Client: My starting design is a 75-residue minibinder: SDERARRKFFSIFPDLQRQVEHLRAKGVPLSEPKNRRKIIFHLEKLFKILDNTPLGEEEPELYEALDRIQEETDQ

Its target is a DUF7674 family protein from Ruminococcus: MNVLQLDKNDCAKMLAERLPDGKRLYSGHMEMYGEVLLHVLVGEMINIPLTELLKADKEHEMIRLYCEVIGEMWRNGDEDVVNAVEVSVLEYLTDNSEAWQCFGRHISHDFRCYINNVFIPANANYLNAEKLKGK

The two are predicted to dock like this:
Amino acid sequence: MNVLQLDKNDCAKMLAERLPDGKRLYSGHMEMYGEVLLHVLVGEMINIPLTELLKADKEHEMIRLYCEVIGEMWRNGDEDVVNAVEVSVLEYLTDNSEAWQCFGRHISHDFRCYINNVFIPANANYLNAEKLKGK
Amino acid sequence: SDERARRKFFSIFPDLQRQVEHLRAKGVPLSEPKNRRKIIFHLEKLFKILDNTPLGEEEPELYEALDRIQEETDQ
């Protein structure tokens, strides 16, 4: 059986189950908004905490957990979820070179290749993102 | 180019609008530090899209919409 692509609701539940403090953050989001606002949720659950970890370049097991979850979103997400990865995760990280390269060291090889060969070229006239070097 | 910018903008902006609508309906001020931080996070991105693509010149009313949200976060 093929795994169906994750829609935004499936994605939000996955984030709740797998990310640090995820259930509390998901519950607070749903209590406040009554619906999944994917870009808002991703900003709170991923971008804010992950950016702090990447800048410190510490808690590498935690960084890898975020990278695994983001990789899952990219690999298995529907068009809306994949768009959220690109617009609300990747583009924000490109603003800080140290954080961006740290992120690059902890993601899978195929995701890094996608970023370097597809994402960066597709956004070259909008972003000044450097290629990820990896390990 | 313009189509890509529009897709980026209009994937985020409805979520931000819905967020603001819910906060207003609950009487929660956008200026409360936790809410402000989350709103500014996306607002900065949306302004960047308008500033760096033709979308901002083609639809200047989007600036007004973002400005109103930003002003409310400063109250």
């Amino acid at each position: 059986m093929n795994v169906l692509q994750l829609d935004k609701n499936d994605c939000a539940k996955m984030l709740a189950e797998r990310l640090p403090d995820g259930k509390r953050l998901y519950s607070g989001h749903m209590e406040m908004y009554g619906e999944v606002l994917l870009h808002v949720l991703v900003g709170e659950m991923i971008n804010i905490p992950l950016t702090e970890l990447l800048k410190a370049d510490k808690e590498h097991e935690m960084i890898r957990l975020y990278c695994e979850v983001i990789g899952e979103m990219w690999r298995n997400g529907d068009e809306d979820v994949v768009n959220a990865v690109e617009v609300s995760v990747l583009e924000y990280l490109t603003d800080n070179s140290e954080a961006w390269q740290c992120f690059g060291r902890h993601i899978s090889h195929d995701f890094r290749c996608y970023i370097n060969n597809v994402f960066i070229p597709a956004n070259a006239n909008y972003l000044n993102a450097e290629k990820l070097k990896g390990k | 180019s313009d189509e890509r910018a529009r897709r980026k903008f209009f994937s985020i902006f409805p979520d931000l609008q819905r967020q603001v609508e819910h906060l207003r309906a609950k009487g929660v001020p956008l200026s409360e530090p936790k809410n402000r931080r989350k709103i500014i996070f996306h607002l900065e991105k949306l302004f960047k899209i308008l500033d760096n693509t033709p979308l901002g010149e083609e639809e200047p009313e989007l600036y007004e919409a973002l400005d109103r949200i930003q002003e409310e976060t400063d109250q």

How does the binder sit?

Consultant: Its first helix runs along the target's Tyr33, Leu37, His39 and Val87, while its second meets the target's Glu44, Tyr92 and Tyr126. Both offer basic side chains to acidic target residues. All structures and binding effects here are computed, with nothing measured. Each mutant is built on and compared with the working design, meaning the best so far.

Client: What does Lys45Thr do?

Consultant: The predicted effect is neutral, so it is not kept. The short threonine gives up lysine's salt bridge to target Glu91 and hydrogen bond to target Tyr126, suggesting that these are dispensable or offset elsewhere.

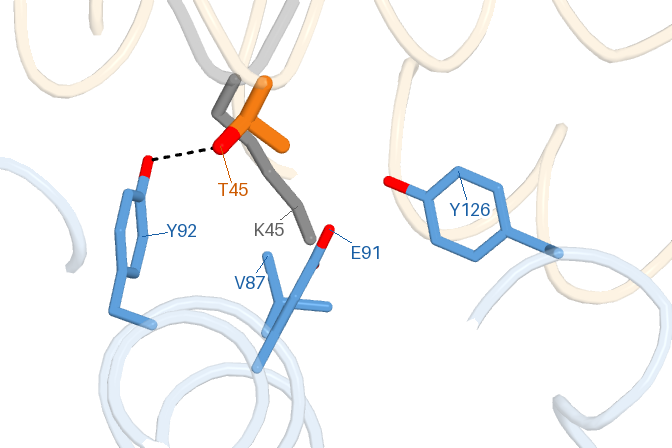
Lys45Thr beside target Glu91, Tyr92 and Tyr126, with the old side chain gray, the new one orange and target residues blue. Only one of the repeated predictions is pictured each time, with dashes for its possible hydrogen bonds; the text goes by what most predictions agree on, which may be fewer bonds.

Client: And Ser11Thr, Gln19Val and His22Phe together?

Consultant: That mutant comes out behind in the prediction. Val19 and Phe22 still rest against target Tyr33, but their nonpolar side chains cannot hydrogen-bond to it. Thr11 keeps the bond to target Asn83 but loses the one to target His39. The cost cannot be assigned to any one substitution.

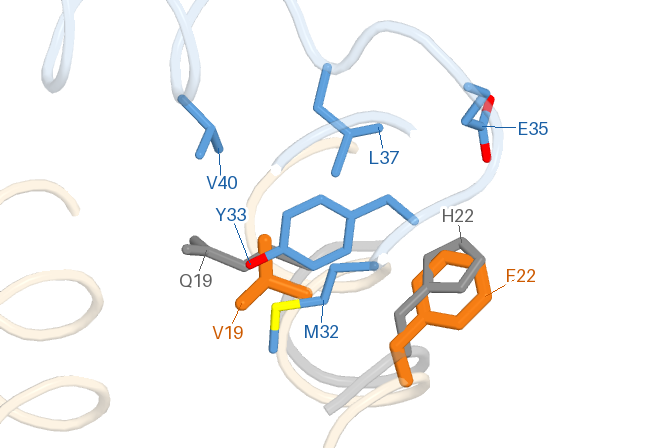
Gln19Val and His22Phe near target Tyr33, Glu35 and Val40.

Client: What about Arg18Glu, Lys26His and Phe41Tyr?

Consultant: They are predicted to impair binding severely. Glu18 replaces a salt bridge to target Glu35 with a close approach of like charges, a plausible cause. However, His26 also lets go of target Met32, and Tyr41 trades packing for a hydrogen bond at target Asn47.

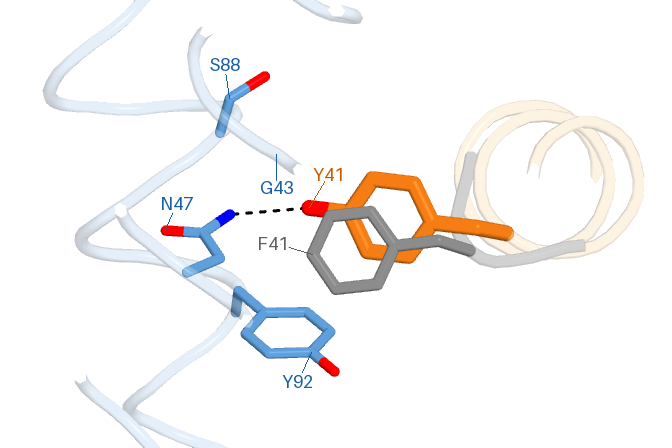
Phe41Tyr among target Gly43, Asn47 and Tyr92.

Client: How do Lys8Ile, Ile12Trp and His42Met fare?

Consultant: The combination is computed to be unfavorable. Ile8 cannot form lysine's salt bridge to target Glu91, and Met42 drops the hydrogen bonds to target His39 and Tyr92. Trp12 adds contacts, including a hydrogen bond to target His39, but the set still falls short.

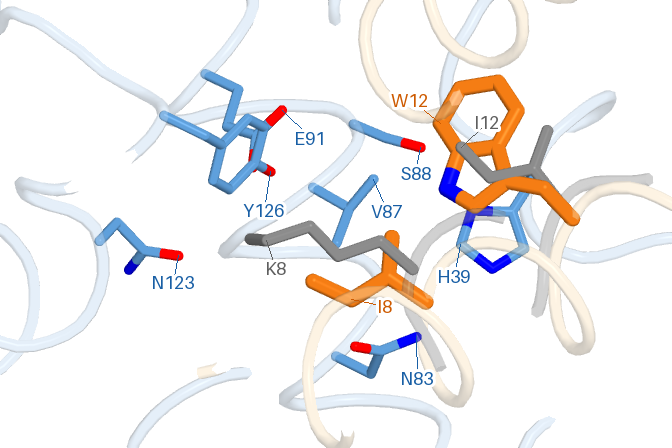
Lys8Ile and Ile12Trp with target His39, Val87 and Glu91.

Client: And Ser11Val alone?

Consultant: Its predicted effect is negative. Valine touches target His39 and Asn83, but the hydrogen bonds that serine makes to them disappear. This spot appears to suit a small polar residue better than a branched, greasy one.

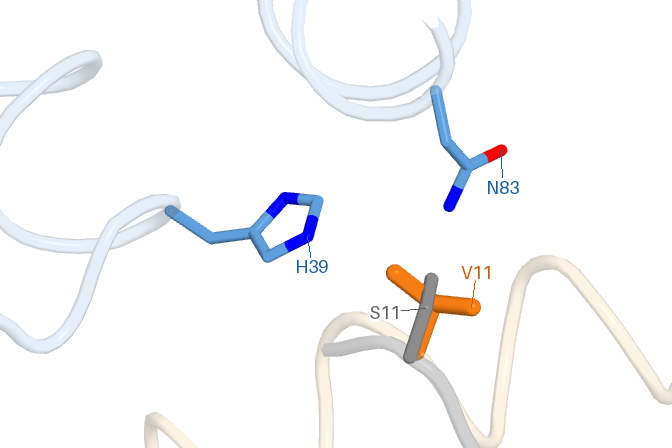
Ser11Val beside target His39 and Asn83.

Client: What happens with Lys26Arg?

Consultant: It comes out level in the prediction, and Lys26 stays. Arginine lies against target Met32 as lysine does and adds a hydrogen bond to its backbone, which may merely replace a bond to water.

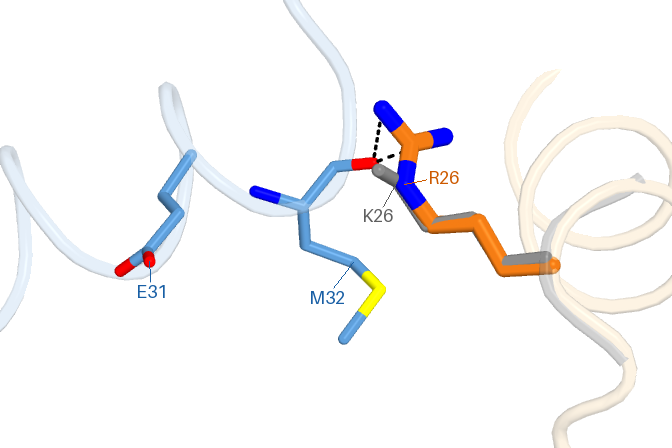
Lys26Arg next to target Glu31 and Met32.

Client: How about Lys8Trp, Leu23Val, Lys26Tyr and Lys38Arg?

Consultant: Together they are predicted to impair binding. Trp8 spreads across more of the target, reaching its Phe119, but forfeits the salt bridge to its Glu91. The shorter Val23 leaves target Met32 and only grazes target Tyr33. Either loss could matter, while Tyr26 and Arg38 keep their predecessors' partners.

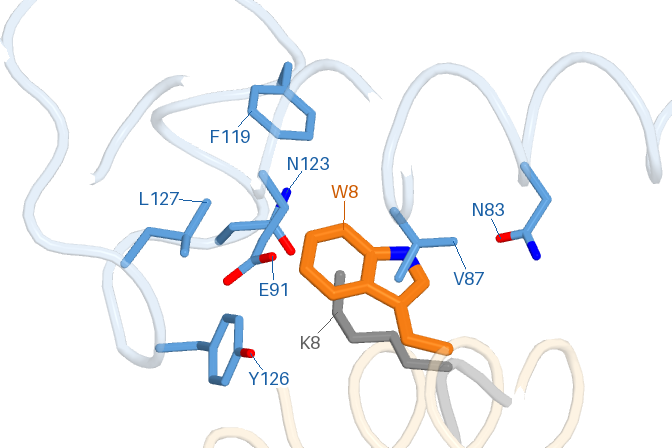
Lys8Trp among target Val87, Glu91, Phe119 and Tyr126.

Client: What does Asp15Met do?

Consultant: It falls behind in the prediction. Aspartate hydrogen-bonds to the backbone of target Leu38 and His39, whereas methionine offers only packing, now extending to target Val40. A carboxylate is well suited to backbone NH groups, and nonpolar contact seems a poor replacement.

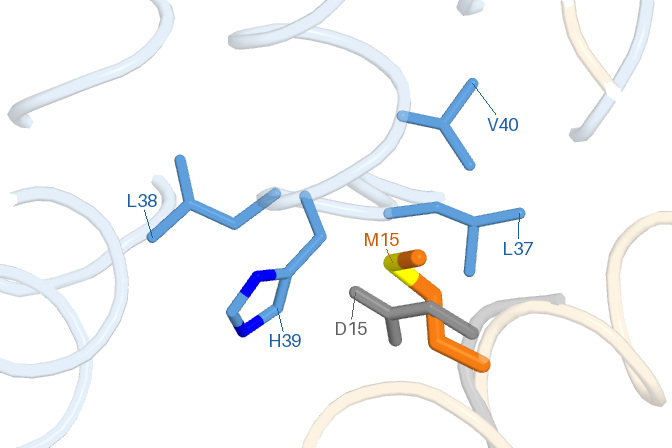
Asp15Met against target Leu37, Leu38, His39 and Val40.

Client: And Lys8Phe, His22Ala and Lys48Arg?

Consultant: Predicted binding is about unchanged, so the starting design remains the working design. Phe8 loses the salt bridge but leans on target Val87, Glu91 and Tyr92. Ala22 still touches target Tyr33, and Arg48 still pairs with target Asp95. A charge at binder position 8 therefore looks optional.

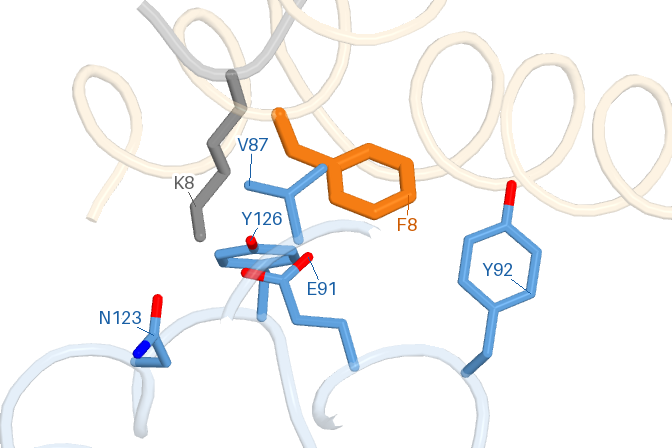
Lys8Phe near target Val87, Glu91 and Tyr92.

Client: What about His22Asn by itself?

Consultant: It is computed to be neutral and is not adopted. Asparagine stays against target Tyr33 without histidine's hydrogen bonds to that residue's backbone and to target Glu35, so those bonds probably contribute little.

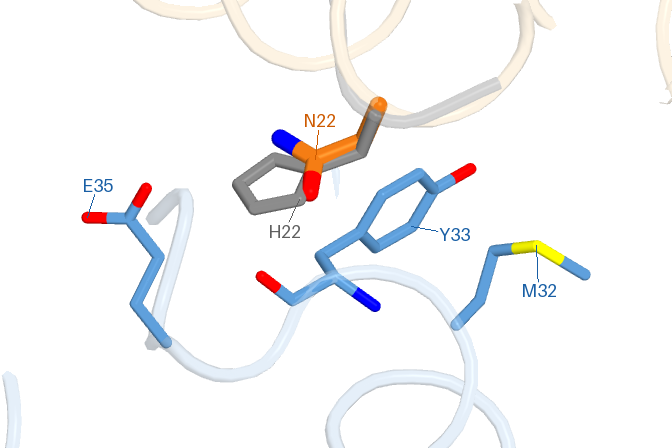
His22Asn beside target Tyr33 and Glu35.

Client: How do Lys8Gln, Ile12Val, Gln19Met and His42Asn fare?

Consultant: This mutant comes out ahead in the prediction and becomes the working design. Gln8 hydrogen-bonds to target Glu91 in place of the salt bridge, Val12 keeps target His39 but leaves target Val87, and Met19 lies on target Tyr33 and Val40. Asn42 only brushes the surface, while binder Arg4 gains a hydrogen bond to target Asn123. Methionine may suit its largely nonpolar neighbors, but the contacts do not clearly explain the gain, and the credit belongs to the set.

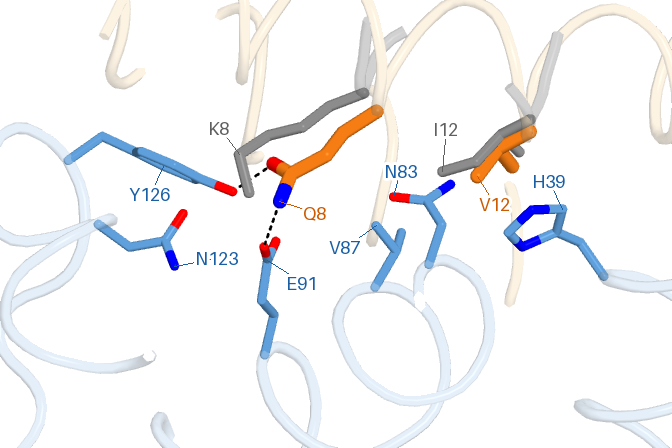
Lys8Gln and Ile12Val with target His39, Val87 and Glu91.

Client: What happens with Arg7Lys, Asp15Ala, Arg18Phe and Lys45Ile?

Consultant: The predicted effect is strongly negative. The binder cannot be placed reliably, so its new contacts are unknown. In the working design, Arg7 and Arg18 pair with target Glu79 and Glu35, Asp15 holds the target's backbone, and Lys45 bonds to target Ser88. Disturbing so much polar anchoring at once is the likely problem.

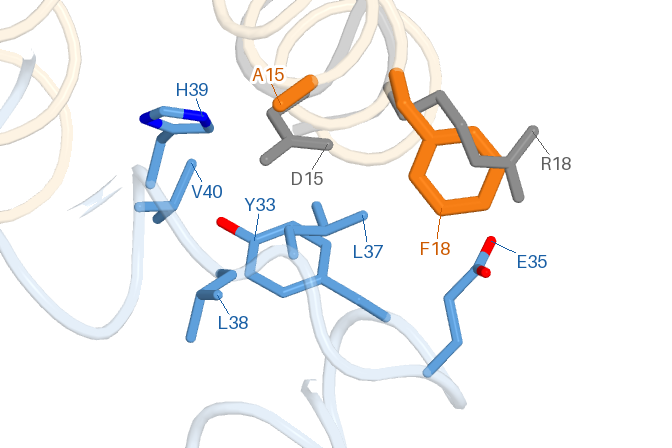
Asp15Ala and Arg18Phe with target Glu35, Leu37, Leu38 and His39.

Client: And Phe41Met?

Consultant: It is predicted to improve binding and is carried forward. Methionine touches the same target residues as phenylalanine: Gly43, Asn47, Ile48 and Tyr92. Its flexible chain may fit them better than a rigid ring. Contacts also shift elsewhere, with binder Lys48 gaining a salt bridge to target Glu91 as binder Gln8 loses its hydrogen bond there.

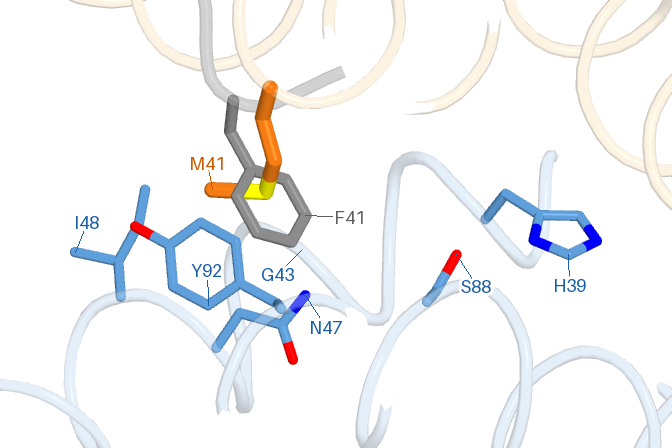
Phe41Met among target Gly43, Asn47, Ile48 and Tyr92.

Client: What about His22Ala, Lys38Leu and Asn52His?

Consultant: The trio is computed to be favorable and joins the working design. Leu38 gives up the salt bridge to target Glu44 but nestles against that residue and target Gly43. Ala22 sheds a hydrogen bond while still touching target Tyr33, and His52 meets target Tyr126 as asparagine does. Better nonpolar packing by Leu38 is a possible reason, though no mutant isolates it.

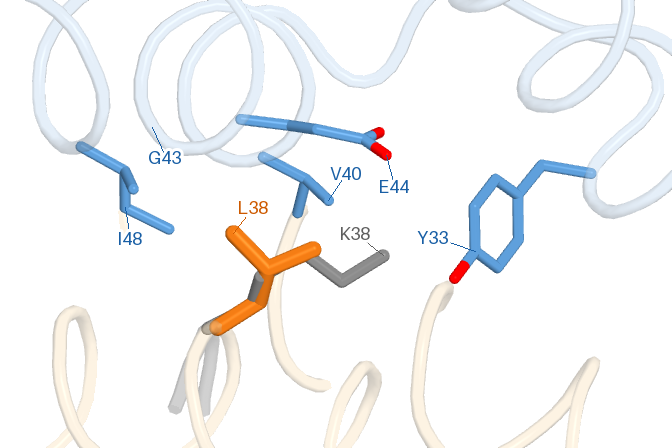
Lys38Leu near target Gly43 and Glu44.

Client: What does Asn35Tyr do?

Consultant: The prediction hardly moves, so Asn35 stays. Asparagine scarcely reaches target Tyr33, and even the larger tyrosine only skims it and target Met32. The position seems peripheral.

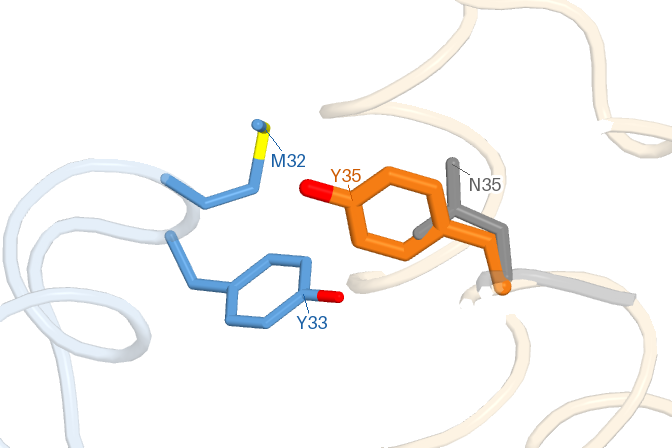
Asn35Tyr near target Met32 and Tyr33.

Client: And Asn42His, restoring the original residue?

Consultant: It comes out behind in the prediction. Histidine regains its packing on target His39 and a hydrogen bond to that backbone, where asparagine makes little contact. Binder Leu23 does lose touch with target Tyr33, so the larger residue may disturb the fit nearby, but the contacts leave the cause uncertain.

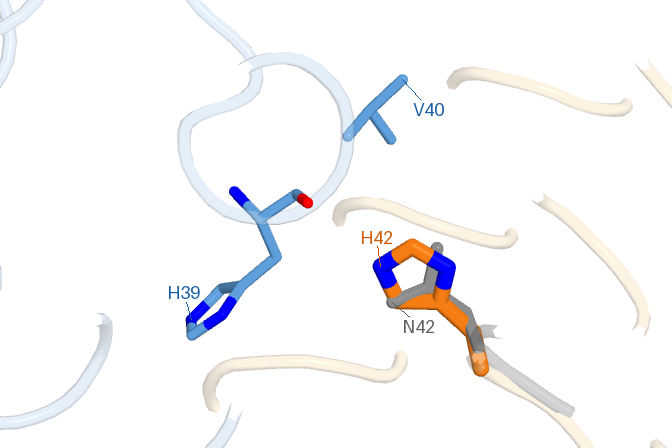
Asn42His beside target His39 and Val40.

Client: How about Arg4Glu, Gln8Lys, Ser11Gly and Leu23Phe?

Consultant: They are computed to be unfavorable and are not kept. Glu4 puts a negative charge beside target Glu86, arginine's salt-bridge partner, and Gly11 loses the hydrogen bond to target Asn83. These changes may outweigh Lys8's renewed salt bridge to target Glu91. Phe23 keeps leucine's partners.

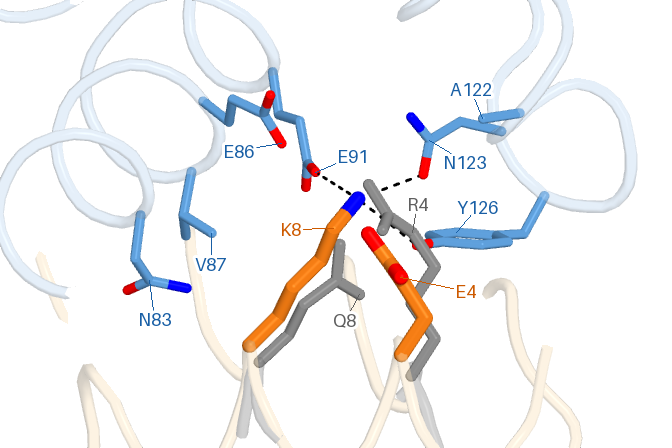
Gln8Lys and Arg4Glu with target Glu86, Glu91 and Asn123.

Client: Which design is best overall?

Consultant: The one carrying Lys8Gln, Ile12Val, Gln19Met, His22Ala, Lys38Leu, Phe41Met, His42Asn and Asn52His. It comes out far ahead of the start in the prediction, with a confidently modelled interface.

Its sequence is: SDERARRQFFSVFPDLQRMVEALRAKGVPLSEPKNRRLIIMNLEKLFKILDHTPLGEEEPELYEALDRIQEETDQ

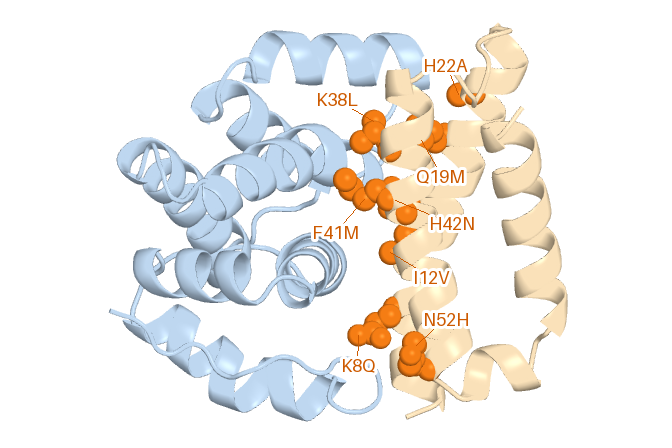
The final complex, with the target pale blue, the binder pale orange and side chains that differ from the start as orange spheres.

Client: So what does this target want from a binder?

Consultant: On the first helix, the predictions favor polar anchors: Ser11 facing target Asn83, and Asp15 on the backbone of target Leu38 and His39. Single substitutions support both. They also favor keeping Arg4 and Arg18 opposite target Glu86 and Glu35, though that evidence comes from combined substitutions.

On the second helix, they favor flexible, nonpolar Met41 against target Ile48 and Tyr92, and asparagine over histidine at binder position 42. Other choices are favored only as parts of sets, notably Gln8 and Val12 by target Val87 and His39, Met19 on target Tyr33 and Val40, and Leu38 by target Gly43. Binder positions 22, 26, 35 and 45 tolerate the single substitutions tried.

The predictions argue against placing acidic side chains beside the target's glutamates, or making the polar anchors greasy. They also discourage adding bulk or hydrogen bonds for their own sake, since a residue that makes more contacts can still give weaker predicted binding.